The target is a YkgJ family cysteine cluster protein from Desulfuromonadales.

Target sequence: MDNFDFIAYHKQIRRMVKPHLVDFERSSSAEAAMTSLLGRVEDDLEQRLTHEDRCRVACRAGCGSCCRVNVAVLRPEAVNIADYLRKTRSMSALRELKQRMKALCVAISGLDDDERIAVRKNCVFLDEAGSCSIYPVRPLLCRSITSTSAADCRDALAMHVFGESKPVMMNLMQKNLMNVAFQGLASAMEDHGLDAHGQELTAAVLPVLVEREASKELC

Starting minibinder sequence: MDFFEQFLYTDSIEDAEEIFDGVLKSPKGSPSPEELLEYKKEFTKFPKKHHFPNTDFFLVFLSAQFKLYKAFAKVLGEDVSDNFFFVYI

Co-folded model of the target and the binder:
Amino acid sequence: MDNFDFIAYHKQIRRMVKPHLVDFERSSSAEAAMTSLLGRVEDDLEQRLTHEDRCRVACRAGCGSCCRVNVAVLRPEAVNIADYLRKTRSMSALRELKQRMKALCVAISGLDDDERIAVRKNCVFLDEAGSCSIYPVRPLLCRSITSTSAADCRDALAMHVFGESKPVMMNLMQKNLMNVAFQGLASAMEDHGLDAHGQELTAAVLPVLVEREASKELC
Amino acid sequence: MDFFEQFLYTDSIEDAEEIFDGVLKSPKGSPSPEELLEYKKEFTKFPKKHHFPNTDFFLVFLSAQFKLYKAFAKVLGEDVSDNFFFVYI
Repeated sequence: MDNFDFIAYHKQIRRMVKPHLVDFERSSSAEAAMTSLLGRVEDDLEQRLTHEDRCRVACRAGCGSCCRVNVAVLRPEAVNIADYLRKTRSMSALRELKQRMKALCVAISGLDDDERIAVRKNCVFLDEAGSCSIYPVRPLLCRSITSTSAADCRDALAMHVFGESKPVMMNLMQKNLMNVAFQGLASAMEDHGLDAHGQELTAAVLPVLVEREASKELC
Repeated sequence: MDFFEQFLYTDSIEDAEEIFDGVLKSPKGSPSPEELLEYKKEFTKFPKKHHFPNTDFFLVFLSAQFKLYKAFAKVLGEDVSDNFFFVYI
């Protein structure tokens, strides 16, 4: 019981999600796939964490330090996020969001993870209160990032820009569990012959928003 | 570090697992705290600078990371728990 079997967990996630990926490009299929996957992984994590573990995490609304890093998503995640945005935002809010997404894509296109941190630009989904505006559908890899100290997080990011390393106390089980779930989703996509390449969050979601709007307009 | 190169070039998952286990079971005794700290920094940086042969090798790396970080906490006296560890970004 001391060691979690990440290989077995990867197989379980891959097996669980694979049936849901048939026709995931349809919004209802992507929503079903991601609701099942996110629900499973969050429940599994909850069973692995004590109350004290949860209380140690300093991450809360109003802290946006981790919202300045590259986050990779898989296409089912991007489709689900785009669908969530269409269901919850007005047309004018979506137009304004798309403009901000285009601007961020220009600023960060082609940057590696270290270069992305150095740009110091926030995720477009971070609202002015410091909360994630897509919280119910947050990417798996956003869910992997924790810290017990907001100040240490800020310092580590600042030092990283200068090529220096500062450790941060993280929930490593949460980090690894979310990463294994990401890989399980990717492996299930490969089983269907789908492109399982991770893409930067903004660059992944923006085309889905634009593409779907064009299709509706033609109908 | 020599064992990271061995890990990348092995064709067998069982051998890959043994490479990381060998770090903790040196024939001359356990690695020093300083050696373990350097290994810990390398685990943090390794995924960004290298491509794993496949997903199974990544999963072995994650499992080794937990084993080494637990050994680290014991040797270095780090204030860690079962789920919380010092990690480098």

All structures, and every verdict on whether a substitution helped, hurt or left binding alone, came from computation rather than measurement.

The first trial was F84W/Y88D/I89V. On the binder's strand, Phe84 lay against target Asp53, Arg56, Val57, Thr148 and Met169 through Asn171; in its tail, Tyr88 covered target Ser165 through Pro167 and Ile89 touched Ala156. Predicted binding was weaker. Trp84 added contacts, but Asp88 and Val89 only grazed the target, suggesting that the smaller tail residues gave up useful packing.

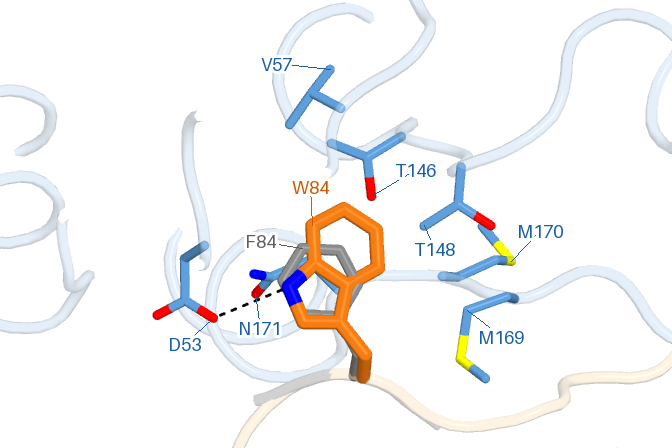
F84W near Asp53, Val57, Thr146 and Met169, with the old side chain gray, the new one orange and target residues blue. Throughout, dashed lines are the polar contacts of just the one model drawn; the text goes by what most predictions agree on, which may be fewer bonds.

Trial 2 applied L59Q/L62K/Y88L to the starting design. In the binder's fourth helix, Leu59 packed against target Phe6, Ile7, His10 and Val180, and Leu62 against Asn176, while Tyr88 rested on Ser165 through Pro167. The variant ranked far lower. No reliable bound structure emerged. Polar and charged groups may suit this largely hydrophobic face poorly, though the tail substitution could share the blame.

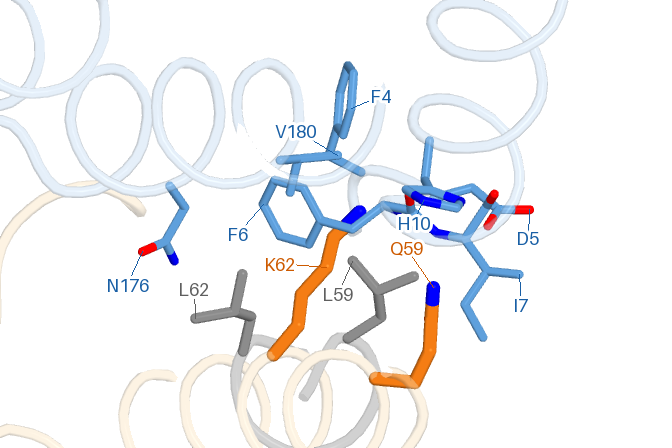
L59Q and L62K overlaid on the earlier design's pose, near target Phe6, Ile7, His10, Asn176 and Val180.

Trial 3 tested F84W alone, replacing the binder ring that sat among target Asp53, Arg56, Val57, Thr148 and Met169 through Asn171. It was predicted to stabilize the complex and was carried forward. Trp84 kept those contacts, reached Thr146 and Ser147, and hydrogen-bonded to Asp53. The indole probably filled the site better while offering an NH donor that phenylalanine lacks. This also traced the first trial's loss to one or both tail substitutions.

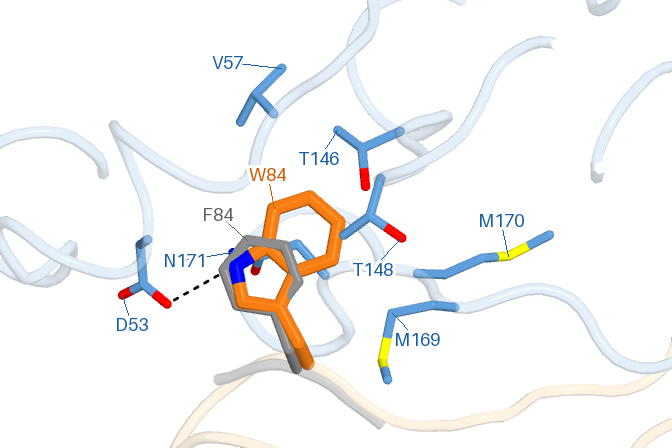
F84W among target Asp53, Val57, Thr146, Thr148 and Met169 through Asn171.

Next came W84F/F86L/Y88H. Binder Trp84 held its hydrogen bond to target Asp53, Phe86 lay on Pro167 and Met169, and Tyr88 on Ser165 through Pro167. Computed binding fell sharply relative to the best design so far. Leu86 and His88 kept their partners, and His88 added a hydrogen bond to Ser165, but Phe84 surrendered the indole's extra contacts and Ile89 left target Ala156 and Leu157. Losing tryptophan likely explained at least part of the drop.

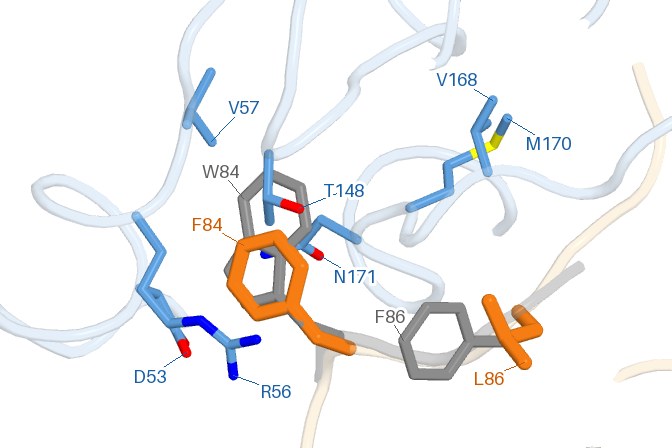
W84F and F86L with target Asp53, Arg56, Val57, Val168 and Met170.

In trial 5, T55R replaced a threonine in the binder's fourth helix that touched target His10. The design ranked lower. Yet Arg55 kept that contact, hydrogen-bonded to Gln183 and Ser187, and formed a salt bridge with Glu190. The contacts did not explain the loss, although such bonds may not repay the cost of desolvating and immobilizing a long, charged side chain.

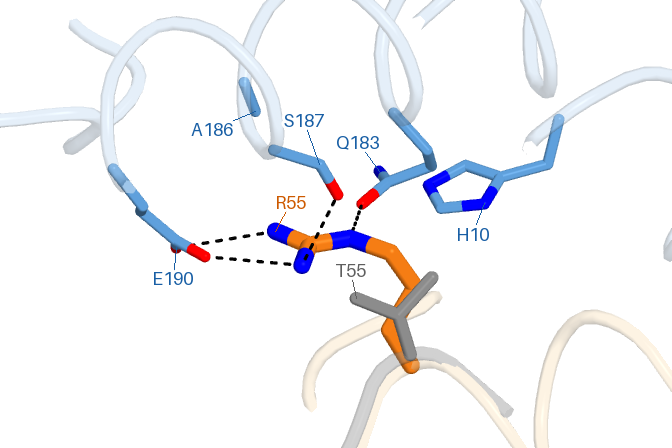
T55R with target His10, Gln183, Ser187 and Glu190.

Trial 6 combined L59V/F66Y/W84V. Binder Leu59 touched target Ile7, His10 and Val180, Phe66 touched Phe6, Leu172 and Met173, and Trp84 filled the site beside Asp53. Predicted binding was much weaker. Tyr66 retained its partners, Val59 lost Val180, and Val84 kept only Met169. The vacated tryptophan site was the likeliest cause, though these effects were not separated.

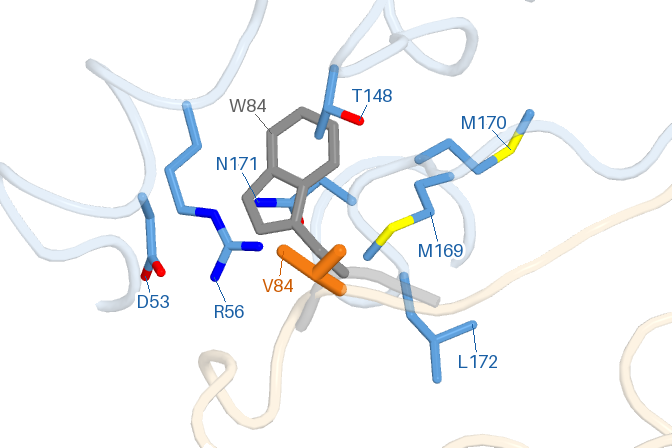
W84V near target Asp53, Arg56, Thr148 and Met169.

E17L, in trial 7, altered a glutamate in the binder's second helix that only brushed target Ile7. Computed binding went down. Leu17 found no lasting partner on the target, so the substitution may have exposed a hydrophobic group with nothing to bury it against.

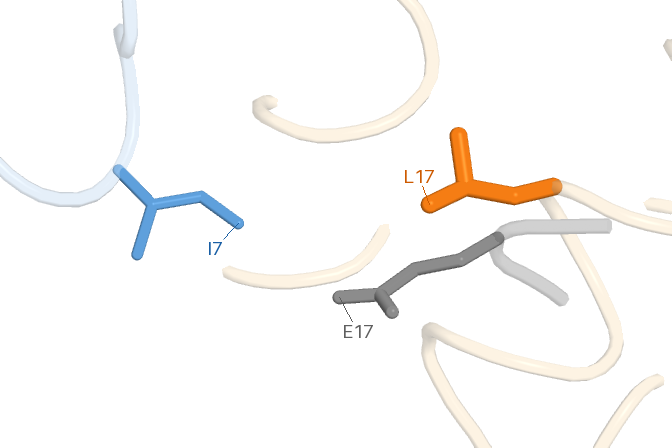
E17L beside target Ile7.

Trial 8 made F66L in the binder's fourth helix, where the ring packed against target Phe6, Leu172 and Met173. Predicted binding was essentially unchanged, and Phe66 stayed. Leu66 lost Met173 but held the other contacts, while binder Val87 gained Leu172. This patch apparently accepted an aliphatic side chain about as well as an aromatic one.

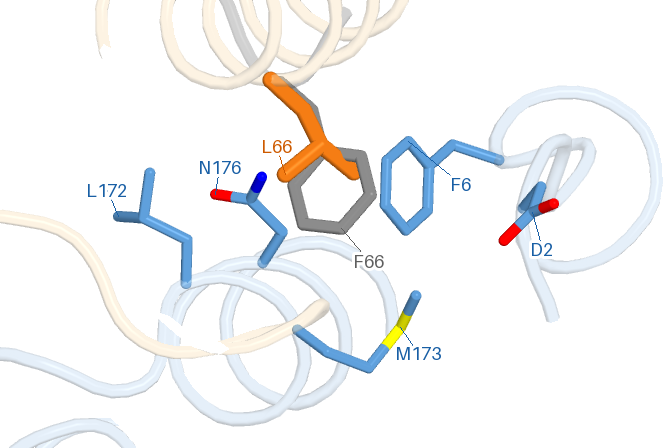
F66L with target Phe6, Leu172 and Met173.

S81N then changed a binder loop serine that lightly touched target Glu52, Asp53 and Arg56. It was predicted to destabilize the complex severely. Asn81 skimmed the same residues, leaving the loss unexplained by contacts; perhaps the loop leading into the strand needed the smaller side chain.

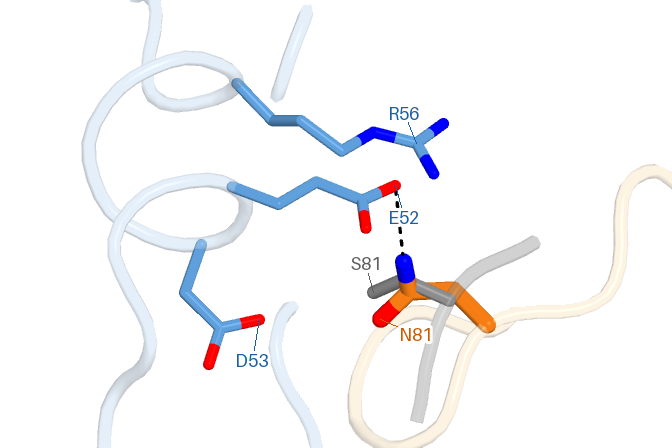
S81N near target Glu52, Asp53 and Arg56.

In trial 10, K70S shortened a lysine in the binder's fourth helix that hydrogen-bonded to the backbone of target Asp2. The variant ranked below the best design so far. Ser70 made no persistent target contact, presumably because it could not span the gap.

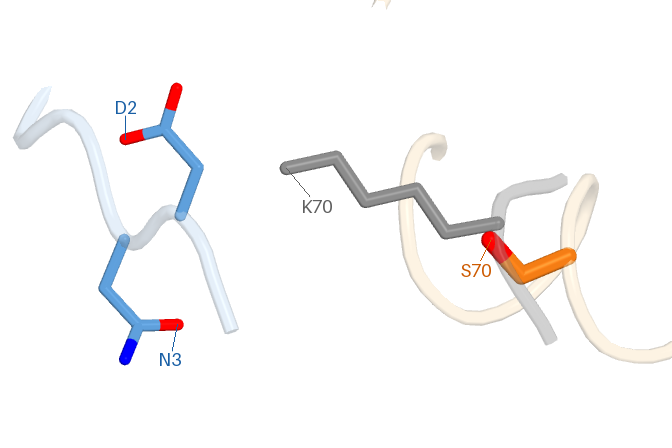
K70S near target Asp2 and Asn3.

Trial 11 was W84L, removing the binder indole that bonded to target Asp53 and reached Thr146 and Ser147. Predicted binding weakened. Leu84 lost that bond and those contacts, along with Val57 and Met170. Hydrophobicity alone seemed insufficient to match tryptophan's breadth and hydrogen bonding.

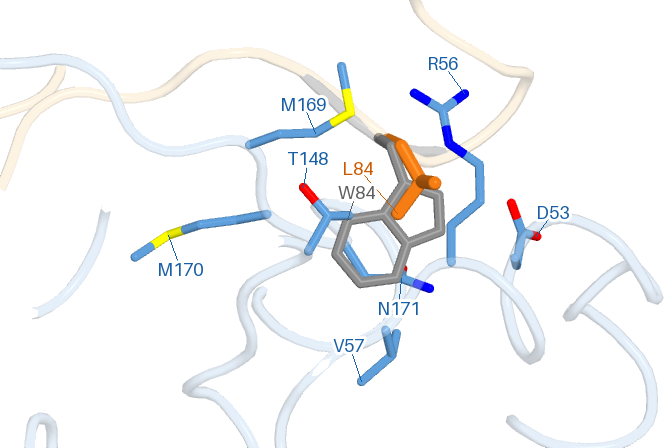
W84L with target Asp53, Arg56, Val57, Thr148 and Met169 through Asn171.

K41R, in trial 12, exchanged a lysine in the binder's third helix that made glancing contact with target Ser165. Computed binding declined. Arg41 preserved the charge and packed more fully against Ser165, so the contacts offered no clear reason.

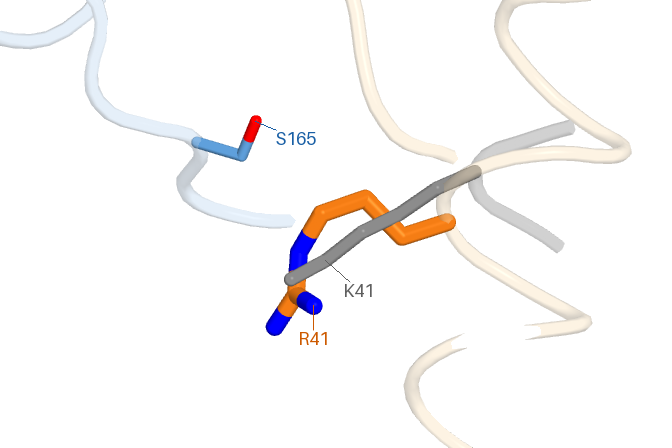
K41R beside target Ser165.

Trial 13 introduced K67E/N83T/F85H. Binder Lys67 touched target Asn3, Asn83 hydrogen-bonded to Asp53 and packed on Met173, and Phe85 lay against Leu172. The design ranked far lower. Backbone bonds from positions 83 and 85 to target Leu172 and Met170 survived, but Glu67 lost Asn3, Thr83 lost Asp53 and Met173, and His85 set a more polar ring against Leu172. Any of these might have contributed; backbone pairing alone did not appear sufficient.

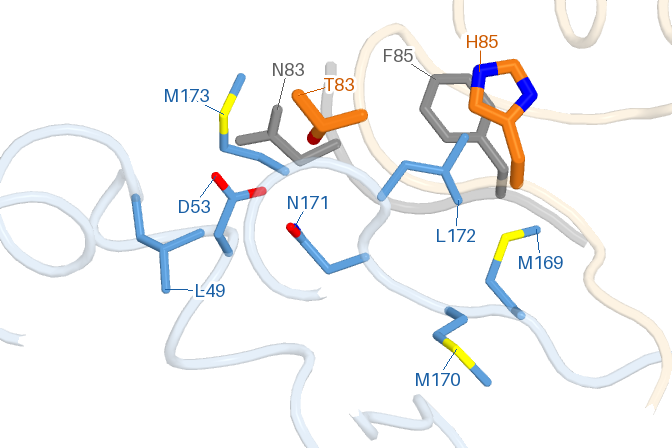
N83T and F85H near target Asp53, Met170, Leu172 and Met173.

With V87F, trial 14 enlarged a binder strand valine that packed on target Met170 and shared a backbone hydrogen bond with Val168. The substitution was predicted to destabilize the complex. Phe87 kept both interactions and reached Leu172 and Lys175, but binder Tyr69 lost its contact with Leu172. The ring may have crowded out a neighbor, and it also sacrificed valine's strong preference for strands.

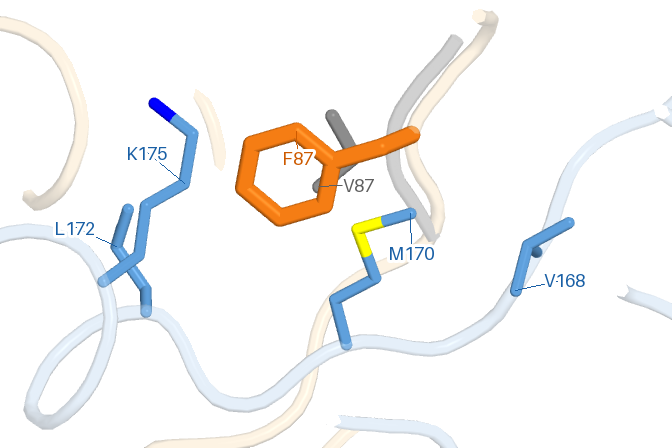
V87F with target Val168, Met170, Leu172 and Lys175.

Trial 15 brought together F58Y/L59V/F86Y. Binder Phe58 rested on target Gln183, Leu59 on Ile7, His10 and Val180, and Phe86 on Pro167 and Met169. Predicted binding was stronger, making this the best design so far. Both tyrosines kept their predecessors' partners, while Val59 added Phe6 and Gln183. Binder Thr55 now hydrogen-bonded to target His10, and binder Glu17 packed against Ile7. The helix may have settled more snugly, but no single substitution could be credited. L59V had also appeared in trial 6, which strengthened the suspicion that W84V drove that loss.

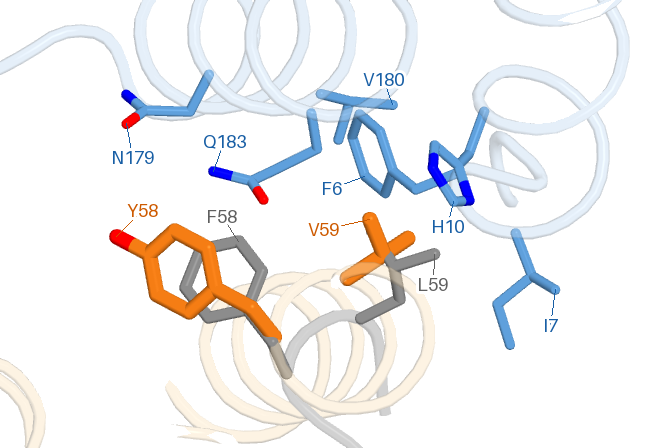
L59V and F58Y with target Phe6, Ile7, His10, Val180 and Gln183.

V59T, in trial 16, put a hydroxyl on the binder valine that touched target Phe6, Ile7, His10, Val180 and Gln183. Computed binding held about level, and Val59 was retained. Thr59 kept all but Gln183 and hydrogen-bonded to His10, while binder Asp56 lost its own bond to that histidine. A similar shape and a traded hydrogen bond plausibly left little net change.

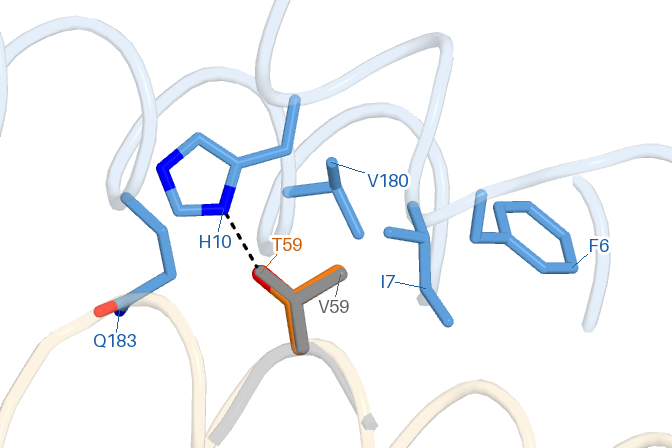
V59T among target Phe6, Ile7, His10, Val180 and Gln183.

Trial 17 made A16G in the binder's second helix, at an alanine with no sustained target contact. Predicted binding was far weaker. Gly16 made none either, but binder Glu17 lost target Ile7, and binder Thr55 lost Ser187 and its bond to His10. Glycine's flexibility may have loosened the helix and disturbed the interface indirectly.

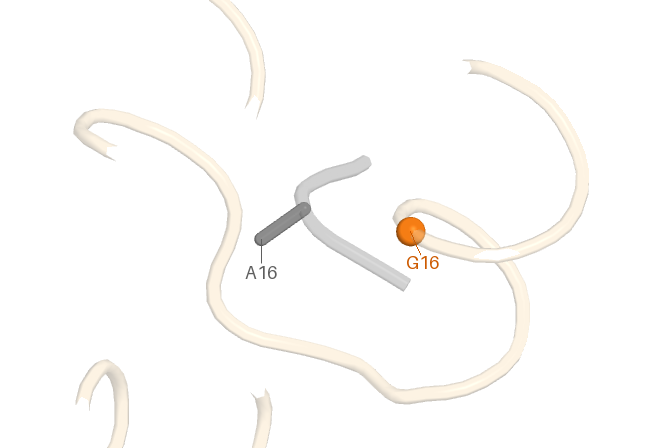
A16G with the old binder overlaid on the new pose, and no target residue near enough to draw.

The best design overall came from trial 15 and carried F58Y/L59V/F84W/F86Y. It ranked far above the start, with a confidently predicted interface.

Final sequence: MDFFEQFLYTDSIEDAEEIFDGVLKSPKGSPSPEELLEYKKEFTKFPKKHHFPNTDFYVVFLSAQFKLYKAFAKVLGEDVSDNWFYVYI

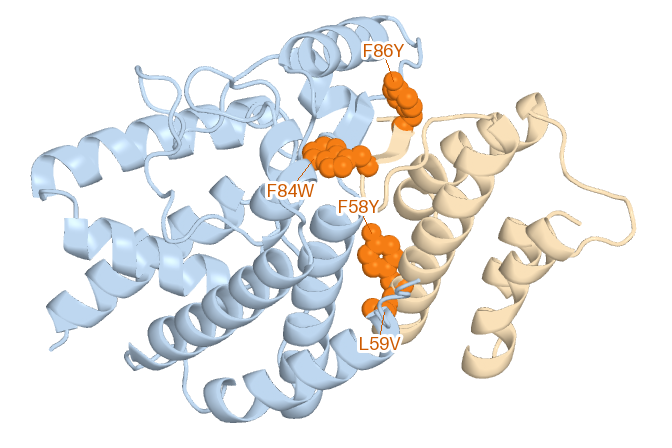
The final complex, with the target pale blue, the binder pale orange and side chains that differ from the start as orange spheres.

For this target, the predictions favored a binder strand paired with the backbone at target Val168, Met170 and Leu172, anchored by tryptophan at position 84, which both packed broadly and bonded to target Asp53. Around it, the best design kept Ser81, Asn83, aromatic rings at 85 and 86, compact Val87, and Tyr88 and Ile89 in the tail, although several were tested only in combination.

The binder's fourth helix supplied the other main surface. Against target Phe6, Ile7, His10 and Val180, valine or threonine served at position 59; against Phe6 and Leu172, phenylalanine or leucine served at 66. Tyr58 met target Gln183, while threonine was preferred to arginine at 55 and lysine to serine at 70.

The predictions disfavored shrinking residue 84, enlarging 81 or 87, making 59 and 62 polar together, placing leucine at 17, and putting glycine in the second helix. Extra contacts alone were a poor guide, since substitutions at 41, 55 and 87 all added them and still ranked lower.